The target is an antibiotic biosynthesis monooxygenase from Bacteroidota: MIVRLVKLRFRESEIPSFLNNFEKVKSDIRAFKGCLYLELLKDAEDPSIFFTHSHWESDEALQGYRNSDLFKGIWANTKPKFSGKPEAWSTNSLDKQV

The starting binder is a 123-residue nanobody: EVQLVESGGGLVQAGGSLRLFCAASGFTFSIYDMSWLRQAPGKRREWVALIYSGGHPLYADSVKDRFTISRDNAKNTVSLQMNSLKPEDTAIYFCARSKDPGDSGLPDEFDYWGQGTQVTVSS

The site is rich in positively charged side chains. In the starting model, target Lys79 forms a salt bridge with CDR1's Asp33, and target Lys85 lies against the nanobody's framework Trp47. CDR2's Tyr52, His56 and Leu58 cover much of the stretch between those lysines, while CDR3 reaches target Arg66, Trp75 and Lys79.

All structures and binding effects here are computed predictions, with nothing measured. Numbering runs sequentially along each chain, without an antibody scheme. Every swap is made in the best nanobody so far, the incumbent.

## Mutant 1: Three conservative swaps

Q: How do Ile31Leu, Asp108Glu and Glu109Asp change predicted affinity? Ile31 and Asp108 have no stable partners, and Glu109 only grazes target Lys85.

A: Predicted affinity falls. The mutant has no reliable modelled pose, so contacts cannot explain why such mild changes hurt.

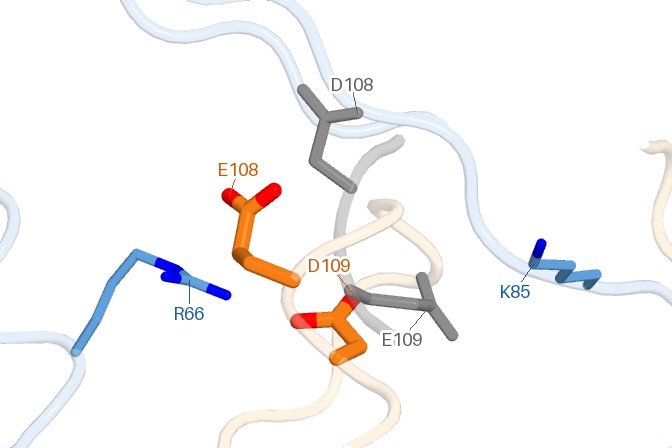
Glu109Asp and Asp108Glu are shown with target Arg66 and Lys85, with old side chains gray, new ones orange and target residues blue. Throughout, dashed lines are the polar contacts of just the one model drawn; a bond that most other predictions lack is treated as absent in the text.

## Mutant 2: The acids of CDR3

Q: What do Asp108Glu and Glu109Asp do to the interaction when joined by Asp111Gly? Of the old residues, only Glu109 has even a light contact, with target Lys85.

A: They tighten the predicted interaction, and this mutant becomes the incumbent. Glu108 forms salt bridges with target Arg4 and Arg66, and Asp109 also pairs with Arg66. Binder Asp103 trades that arginine for a backbone hydrogen bond to target Lys79, while binder Ser104 gains a hydrogen bond to target Arg66 and packing against Phe71.

Gly111 has no stable contact. Since both acid swaps also appear in mutant 1, glycine may let the loop position them, though keeping Ile31 could matter too.

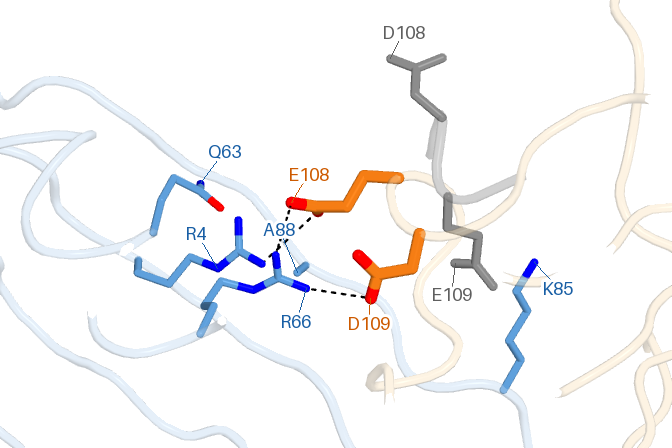
Asp108Glu and Glu109Asp appear with target Arg4, Gln63, Arg66 and Lys85.

## Mutant 3: Changing sizes in two loops

Q: Are His56Tyr, Leu106Val and Asp109Glu worth keeping? His56 hydrogen-bonds to target Arg11 and the Phe82 backbone and rests on Pro80. Leu106 lies along target Pro86, Glu87 and Ala88, and Asp109 pairs with target Arg66.

A: No, predicted binding declines sharply. No dependable pose emerges, and with three contact points resized together, any could be responsible.

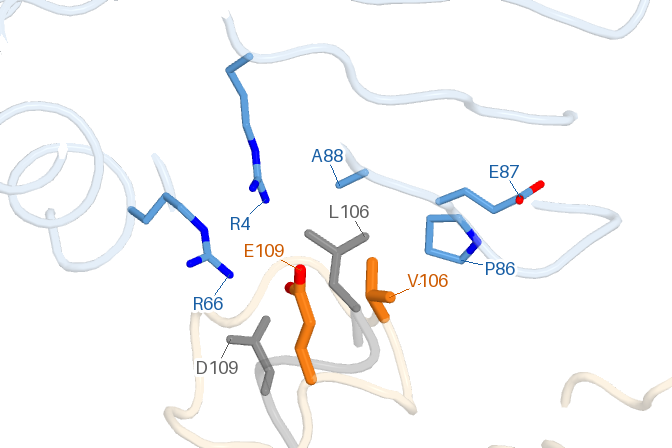
Leu106Val and Asp109Glu are drawn with target Arg4, Arg66 and Pro86 through Ala88.

## Mutant 4: Lysine at 106

Q: Does Leu106Lys alone, replacing the leucine against target Pro86, Glu87 and Ala88, make a tighter or looser binder?

A: Much looser, by prediction, and its placement is uncertain. Lysine probably suits this packing role poorly, and it brings positive charge toward an already basic site.

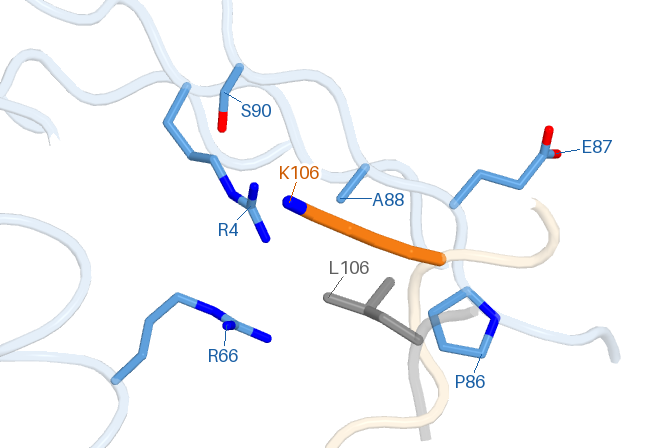
Leu106Lys is shown with target Arg4, Arg66, Pro86, Glu87 and Ala88.

## Mutant 5: A histidine and two glycines

Q: Where do His56Leu, Gly102Tyr and Gly105Asp land relative to the incumbent? His56 bonds to target Arg11 and Phe82, Gly102 brushes target Lys72 and Lys79, and Gly105 skims target Lys85.

A: Far below it in predicted binding, without a trustworthy pose. Leucine cannot make histidine's side-chain hydrogen bonds, and replacing the glycines may restrict how CDR3 bends.

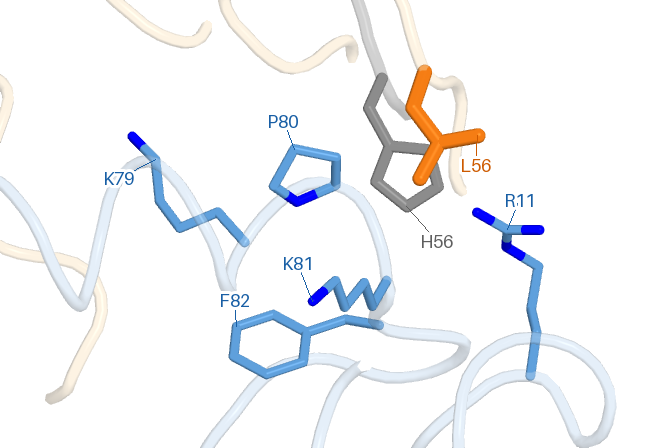
His56Leu appears with target Arg11, Pro80 and Phe82.

## Mutant 6: A ring at 50

Q: Does Leu50Tyr give better affinity? Leu50, in CDR2, sits against target Lys85.

A: No, predicted affinity is far poorer. The complex cannot be modelled with confidence, but tyrosine's ring may be too bulky for the space beside that lysine.

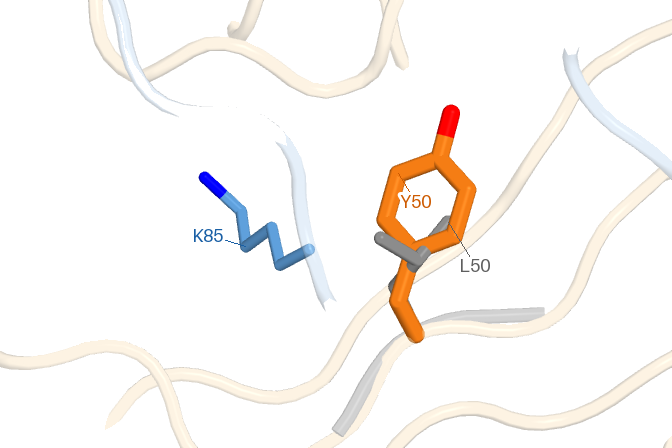
Leu50Tyr is shown with target Lys85.

## Mutant 7: A tyrosine and two reversions

Q: How does predicted affinity respond to Leu106Tyr, Glu108Asp and Gly111Asp? Leu106 covers target Pro86 through Ala88, Glu108 bridges target Arg4 and Arg66, and Gly111 has no regular partner.

A: It falls. The nanobody shifts, and none of the new residues holds a lasting contact. Binder Asp103 loses its bond to target Lys79, and binder Ser104 leaves target Arg66 and Phe71, suggesting that CDR3's contacts depend on one another.

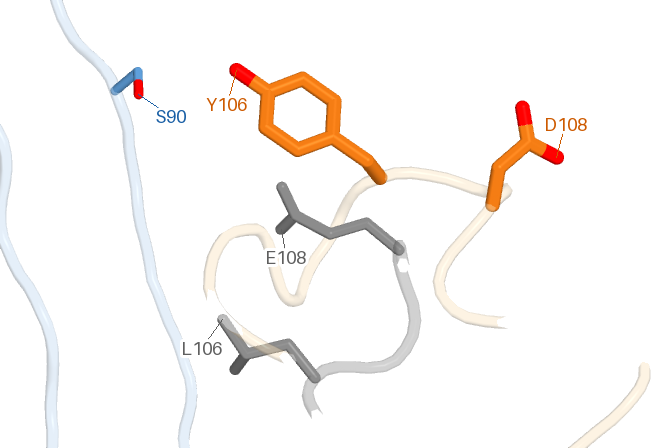
Leu106Tyr and Glu108Asp appear with target Ser90, with the incumbent overlaid on the mutant's pose.

## Mutant 8: Position 56 and the acid pair

Q: What do His56Tyr, Glu108Asp and Asp109Glu do to the interaction? His56 meets target Arg11, Pro80 and Phe82. Both acids pair with target Arg66, and Glu108 also reaches target Arg4.

A: They greatly loosen the predicted interaction, leaving no convincing pose. The acids keep their charge, so their reach, the larger ring at 56, or both are the likely trouble.

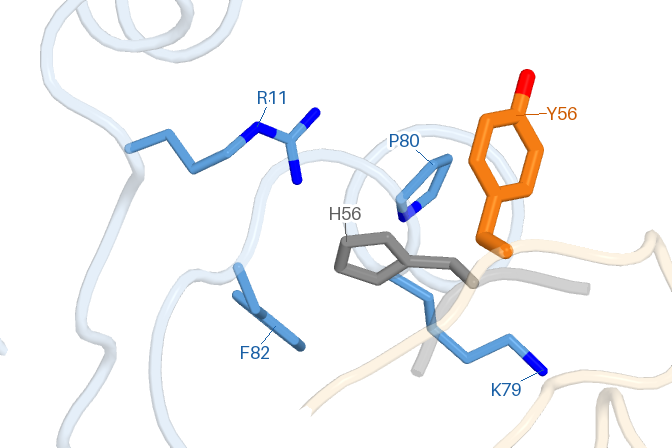
His56Tyr is drawn with target Arg11, Lys79, Pro80 and Phe82.

## Mutant 9: Proline, lysine and threonine

Q: Would Leu50Pro, Tyr52Lys and Ser104Thr be worth adopting? Leu50 touches target Lys85, and Tyr52 leans on target Lys79 and Phe82. Ser104 bonds to target Arg66 and nestles against Phe71 and Trp75.

A: No, computed binding drops steeply, and the pose is unresolved. Proline could distort its strand, lysine could repel target Lys79, and threonine could crowd the aromatic rings. These effects cannot be separated here.

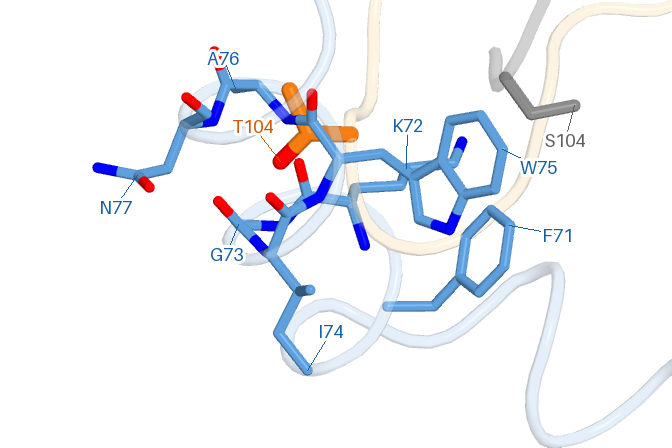
Ser104Thr is overlaid on the incumbent's pose, with target residues including Phe71 and Trp75.

## Mutant 10: Methionine at 56

Q: Is the His56Met mutant tighter or looser? The histidine combines packing on target Pro80 with hydrogen bonds to Arg11 and the Phe82 backbone.

A: It is predicted to be looser. Met56 retains the packing but makes neither hydrogen bond. Binder Leu58 gains contact with target Lys85, apparently too little to replace histidine's polar interactions.

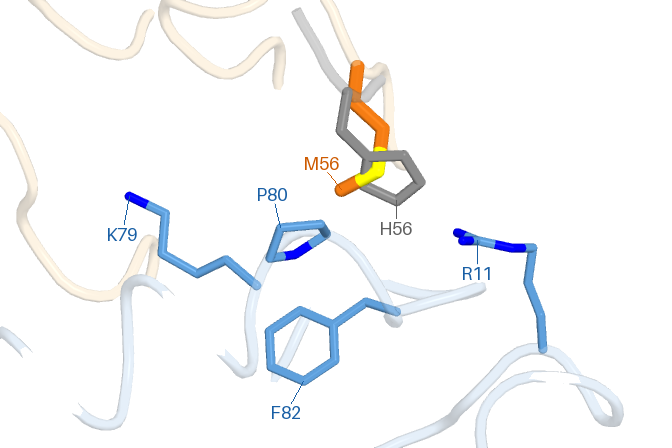
His56Met appears with target Arg11, Lys79, Pro80 and Phe82.

## Mutant 11: Charge and bulk

Q: Where do Leu58Arg, Asp103Asn and Gly105Leu place the design? Leu58 spans target Phe82, Ser83 and Gly84, Asp103 makes a backbone hydrogen bond to target Lys79, and Gly105 grazes target Lys85.

A: Far below the incumbent in predicted binding, with no reliable placement. Two swaps make the binder more positive against a basic surface, which may hurt, and leucine may not fit where glycine does.

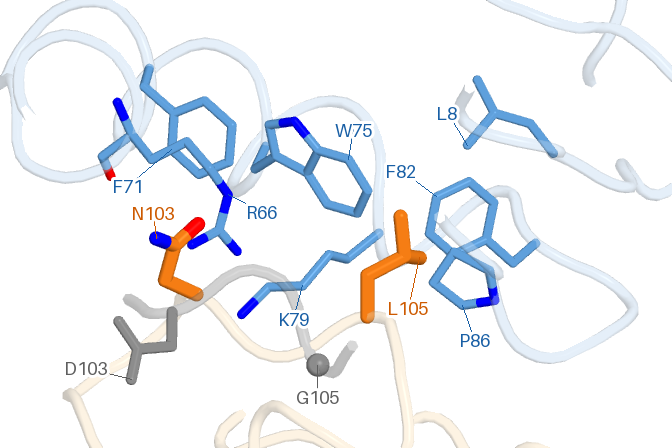
Asp103Asn and Gly105Leu are overlaid on the incumbent's pose, with target Arg66, Trp75, Lys79 and Pro86.

## Mutant 12: Valine at 107

Q: Does Pro107Val improve affinity? This CDR3 proline rests against target Lys85.

A: No, predicted affinity is about equal, and the incumbent stays. Valine touches the same lysine, suggesting that a small nonpolar side chain can do the job without proline's ring.

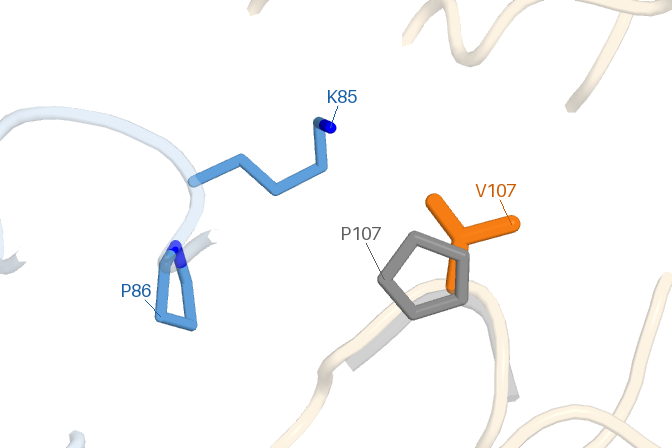
Pro107Val is shown with target Lys85 and Pro86.

## Mutant 13: Valine at 58

Q: What happens to predicted affinity with Leu58Val, which shortens the side chain lying over target Phe82, Ser83 and Gly84?

A: It rises, making this the new incumbent. Val58 contacts target Phe82, Gly84 and Lys85, and that lysine now meets binder Ala60 instead of Trp47. The smaller side chain may let CDR2 settle differently around it.

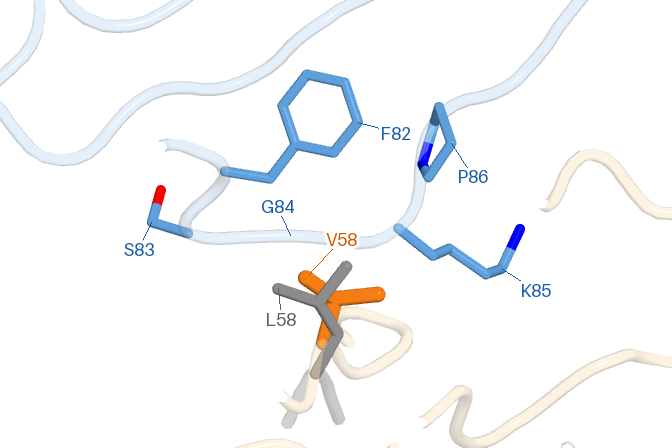
Leu58Val is drawn with target Phe82 through Pro86.

## Mutant 14: Tyrosine, valine and asparagine

Q: How do His56Tyr, Leu106Val and Glu108Asn affect the interaction? His56 now bonds to target Arg11 and the backbones of Pro80 and Phe82. Leu106 covers target Pro86 through Ala88, and Glu108 bridges target Arg4 and Arg66.

A: They loosen it greatly in the prediction, and no firm pose is found. Neutral asparagine cannot form salt bridges, a plausible cost, though the other two swaps also feature in mutant 3's decline.

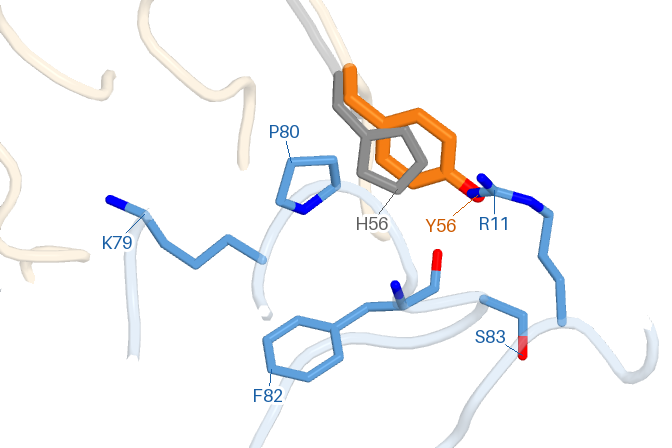
His56Tyr is overlaid on the incumbent's pose, with target Arg11, Pro80 and Phe82.

## Mutant 15: Moving the negative charges

Q: Do Tyr52Asp, Pro101Asp and Glu108His earn a place? Tyr52 lies against target Lys79 and Phe82, Pro101 just reaches target Lys72, and Glu108 pairs with target Arg4 and Arg66.

A: No, predicted binding declines severely, with the pose left uncertain. Extra negative charge apparently cannot make up for removing an aromatic contact, a loop proline and a well-placed acid together.

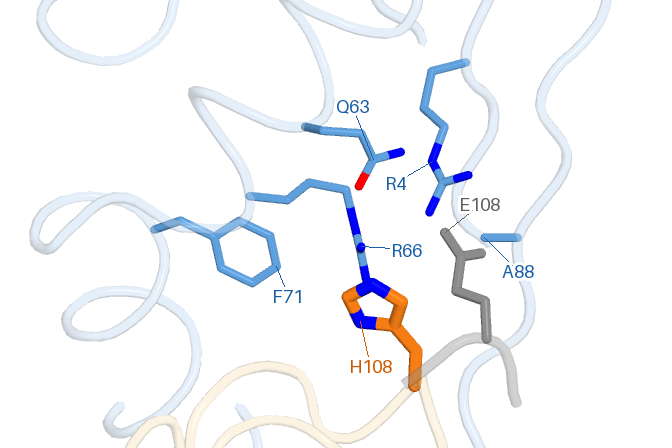
Glu108His is overlaid on the incumbent's pose, with target Arg4, Gln63 and Arg66.

## Mutant 16: A longer acid at 103

Q: Does Asp103Glu bind more tightly or more loosely? Asp103's contact is a backbone hydrogen bond to target Lys79.

A: Far more loosely, the prediction says, and there is no dependable pose. The backbone contact does not explain so large an effect, though aspartate's shorter side chain may help shape the loop.

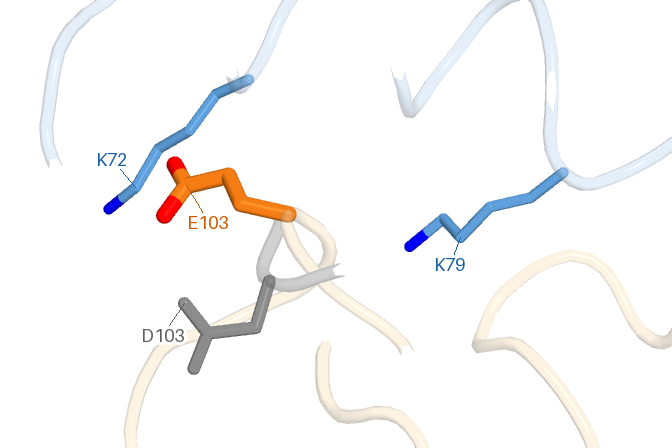
Asp103Glu is overlaid on the incumbent's pose, with target Lys72 and Lys79.

## Mutant 17: Positions 57, 58 and 100

Q: Where do Pro57Lys, Val58Leu and Asp100Asn land? In CDR2, Pro57 has no stable partner and Val58 touches target Phe82, Gly84 and Lys85. In CDR3, Asp100 brushes target Lys72.

A: Above the incumbent in predicted binding, so all three carry forward. Lys57 holds no steady contact, Asn100 grazes target Asn67, and Leu58 again covers target Phe82 through Gly84. Target Lys85 regains binder Trp47 and loses binder Leu50 and Ala60. These contacts do not explain the gain, especially as valine beats leucine when tested alone.

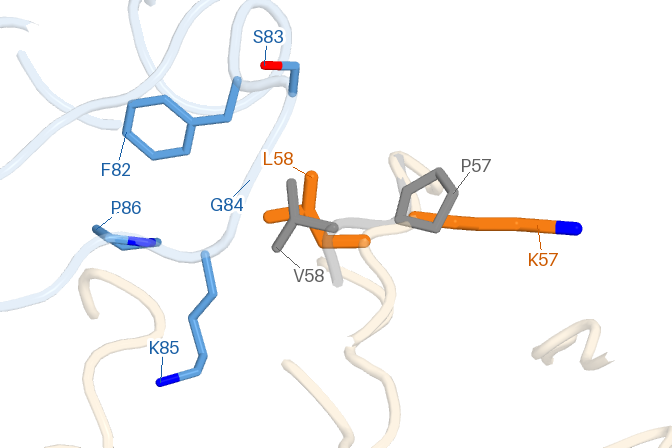
Val58Leu and Pro57Lys appear with target Phe82 through Pro86.

## Mutant 18: Position 106 and the acid pair

Q: Do Leu106Tyr, Glu108Asp and Asp109Glu give better affinity? Leu106 lines target Pro86 through Ala88, Glu108 bridges target Arg4 and Arg66, and Asp109 shares the latter.

A: No, predicted affinity is much poorer. Tyr106 keeps leucine's contacts and adds target Trp75, and Glu109 still pairs with target Arg66, but Asp108 loses both arginines. Binder Asp103 and Ser104 also let go of target Lys79 and Phe71, respectively. Aspartate is probably too short at 108, although no single swap tests that.

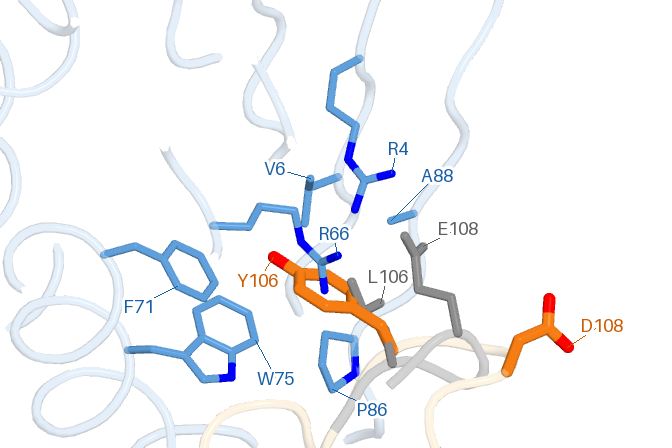
Leu106Tyr and Glu108Asp are shown with target Arg4, Arg66, Trp75 and Pro86.

## Mutant 19: A ring at 104

Q: How does Ser104Tyr change predicted affinity? The serine sits against target Phe71 and Trp75.

A: Predicted affinity falls sharply. Tyrosine touches the same two rings, so the contacts alone give no explanation. The space may simply suit a small side chain.

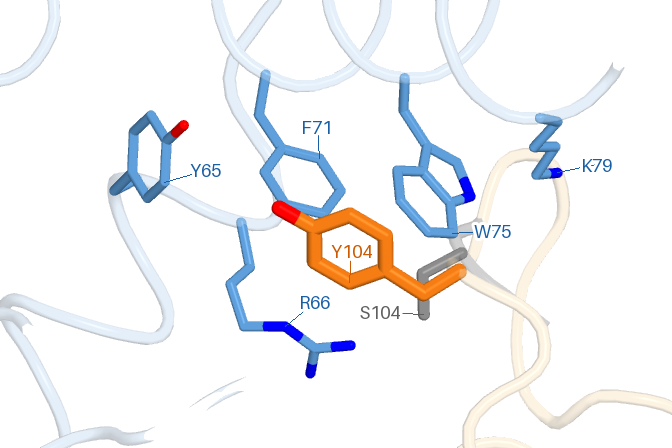
Ser104Tyr is drawn with target Arg66, Phe71, Trp75 and Lys79.

## What the predictions favor

The best design overall is mutant 17: EVQLVESGGGLVQAGGSLRLFCAASGFTFSIYDMSWLRQAPGKRREWVALIYSGGHKLYADSVKDRFTISRDNAKNTVSLQMNSLKPEDTAIYFCARSKNPGDSGLPEDFGYWGQGTQVTVSS

It carries Pro57Lys, Asp100Asn, Asp108Glu, Glu109Asp and Asp111Gly. Its predicted binding is far better than the starting nanobody's, and its interface is modelled with moderate confidence.

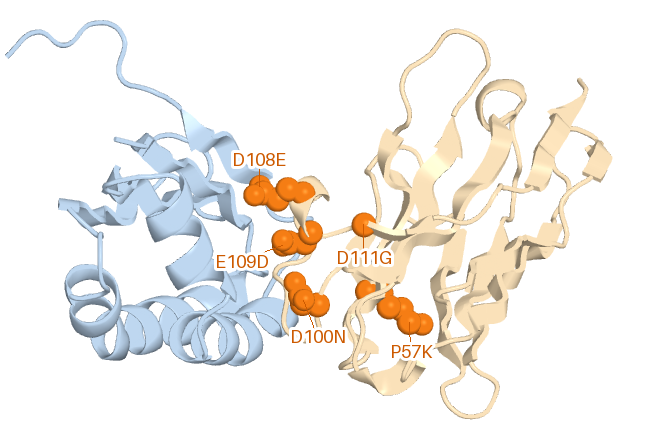
The whole final complex shows the target in pale blue and the binder in pale orange, with side chains that differ from the start as orange spheres.

The predictions favor acids placed to meet particular target charges: binder Glu108 for target Arg4 and Arg66, binder Asp109 for target Arg66, and binder Asp33, never varied, for target Lys79. The CDR3 pair succeeds in company with Gly111. Placement seems to matter more than net charge, since the best design is less negative than the start.

In CDR2, they favor His56, which can both pack against target Pro80 and hydrogen-bond to the Phe82 backbone. Aromatic Tyr52 and either leucine or valine at 58 cover the surface around target Phe82, with framework Trp47 against target Lys85. In CDR3, they favor the short Asp103, a small Ser104 against target Phe71 and Trp75, and nonpolar Leu106 along target Pro86 through Ala88. Binder position 107 accepts proline or valine.

The clearest things to avoid in the binder, each predicted to weaken binding on its own, are tyrosine at 50 or 104, methionine at 56, glutamate at 103 and lysine at 106.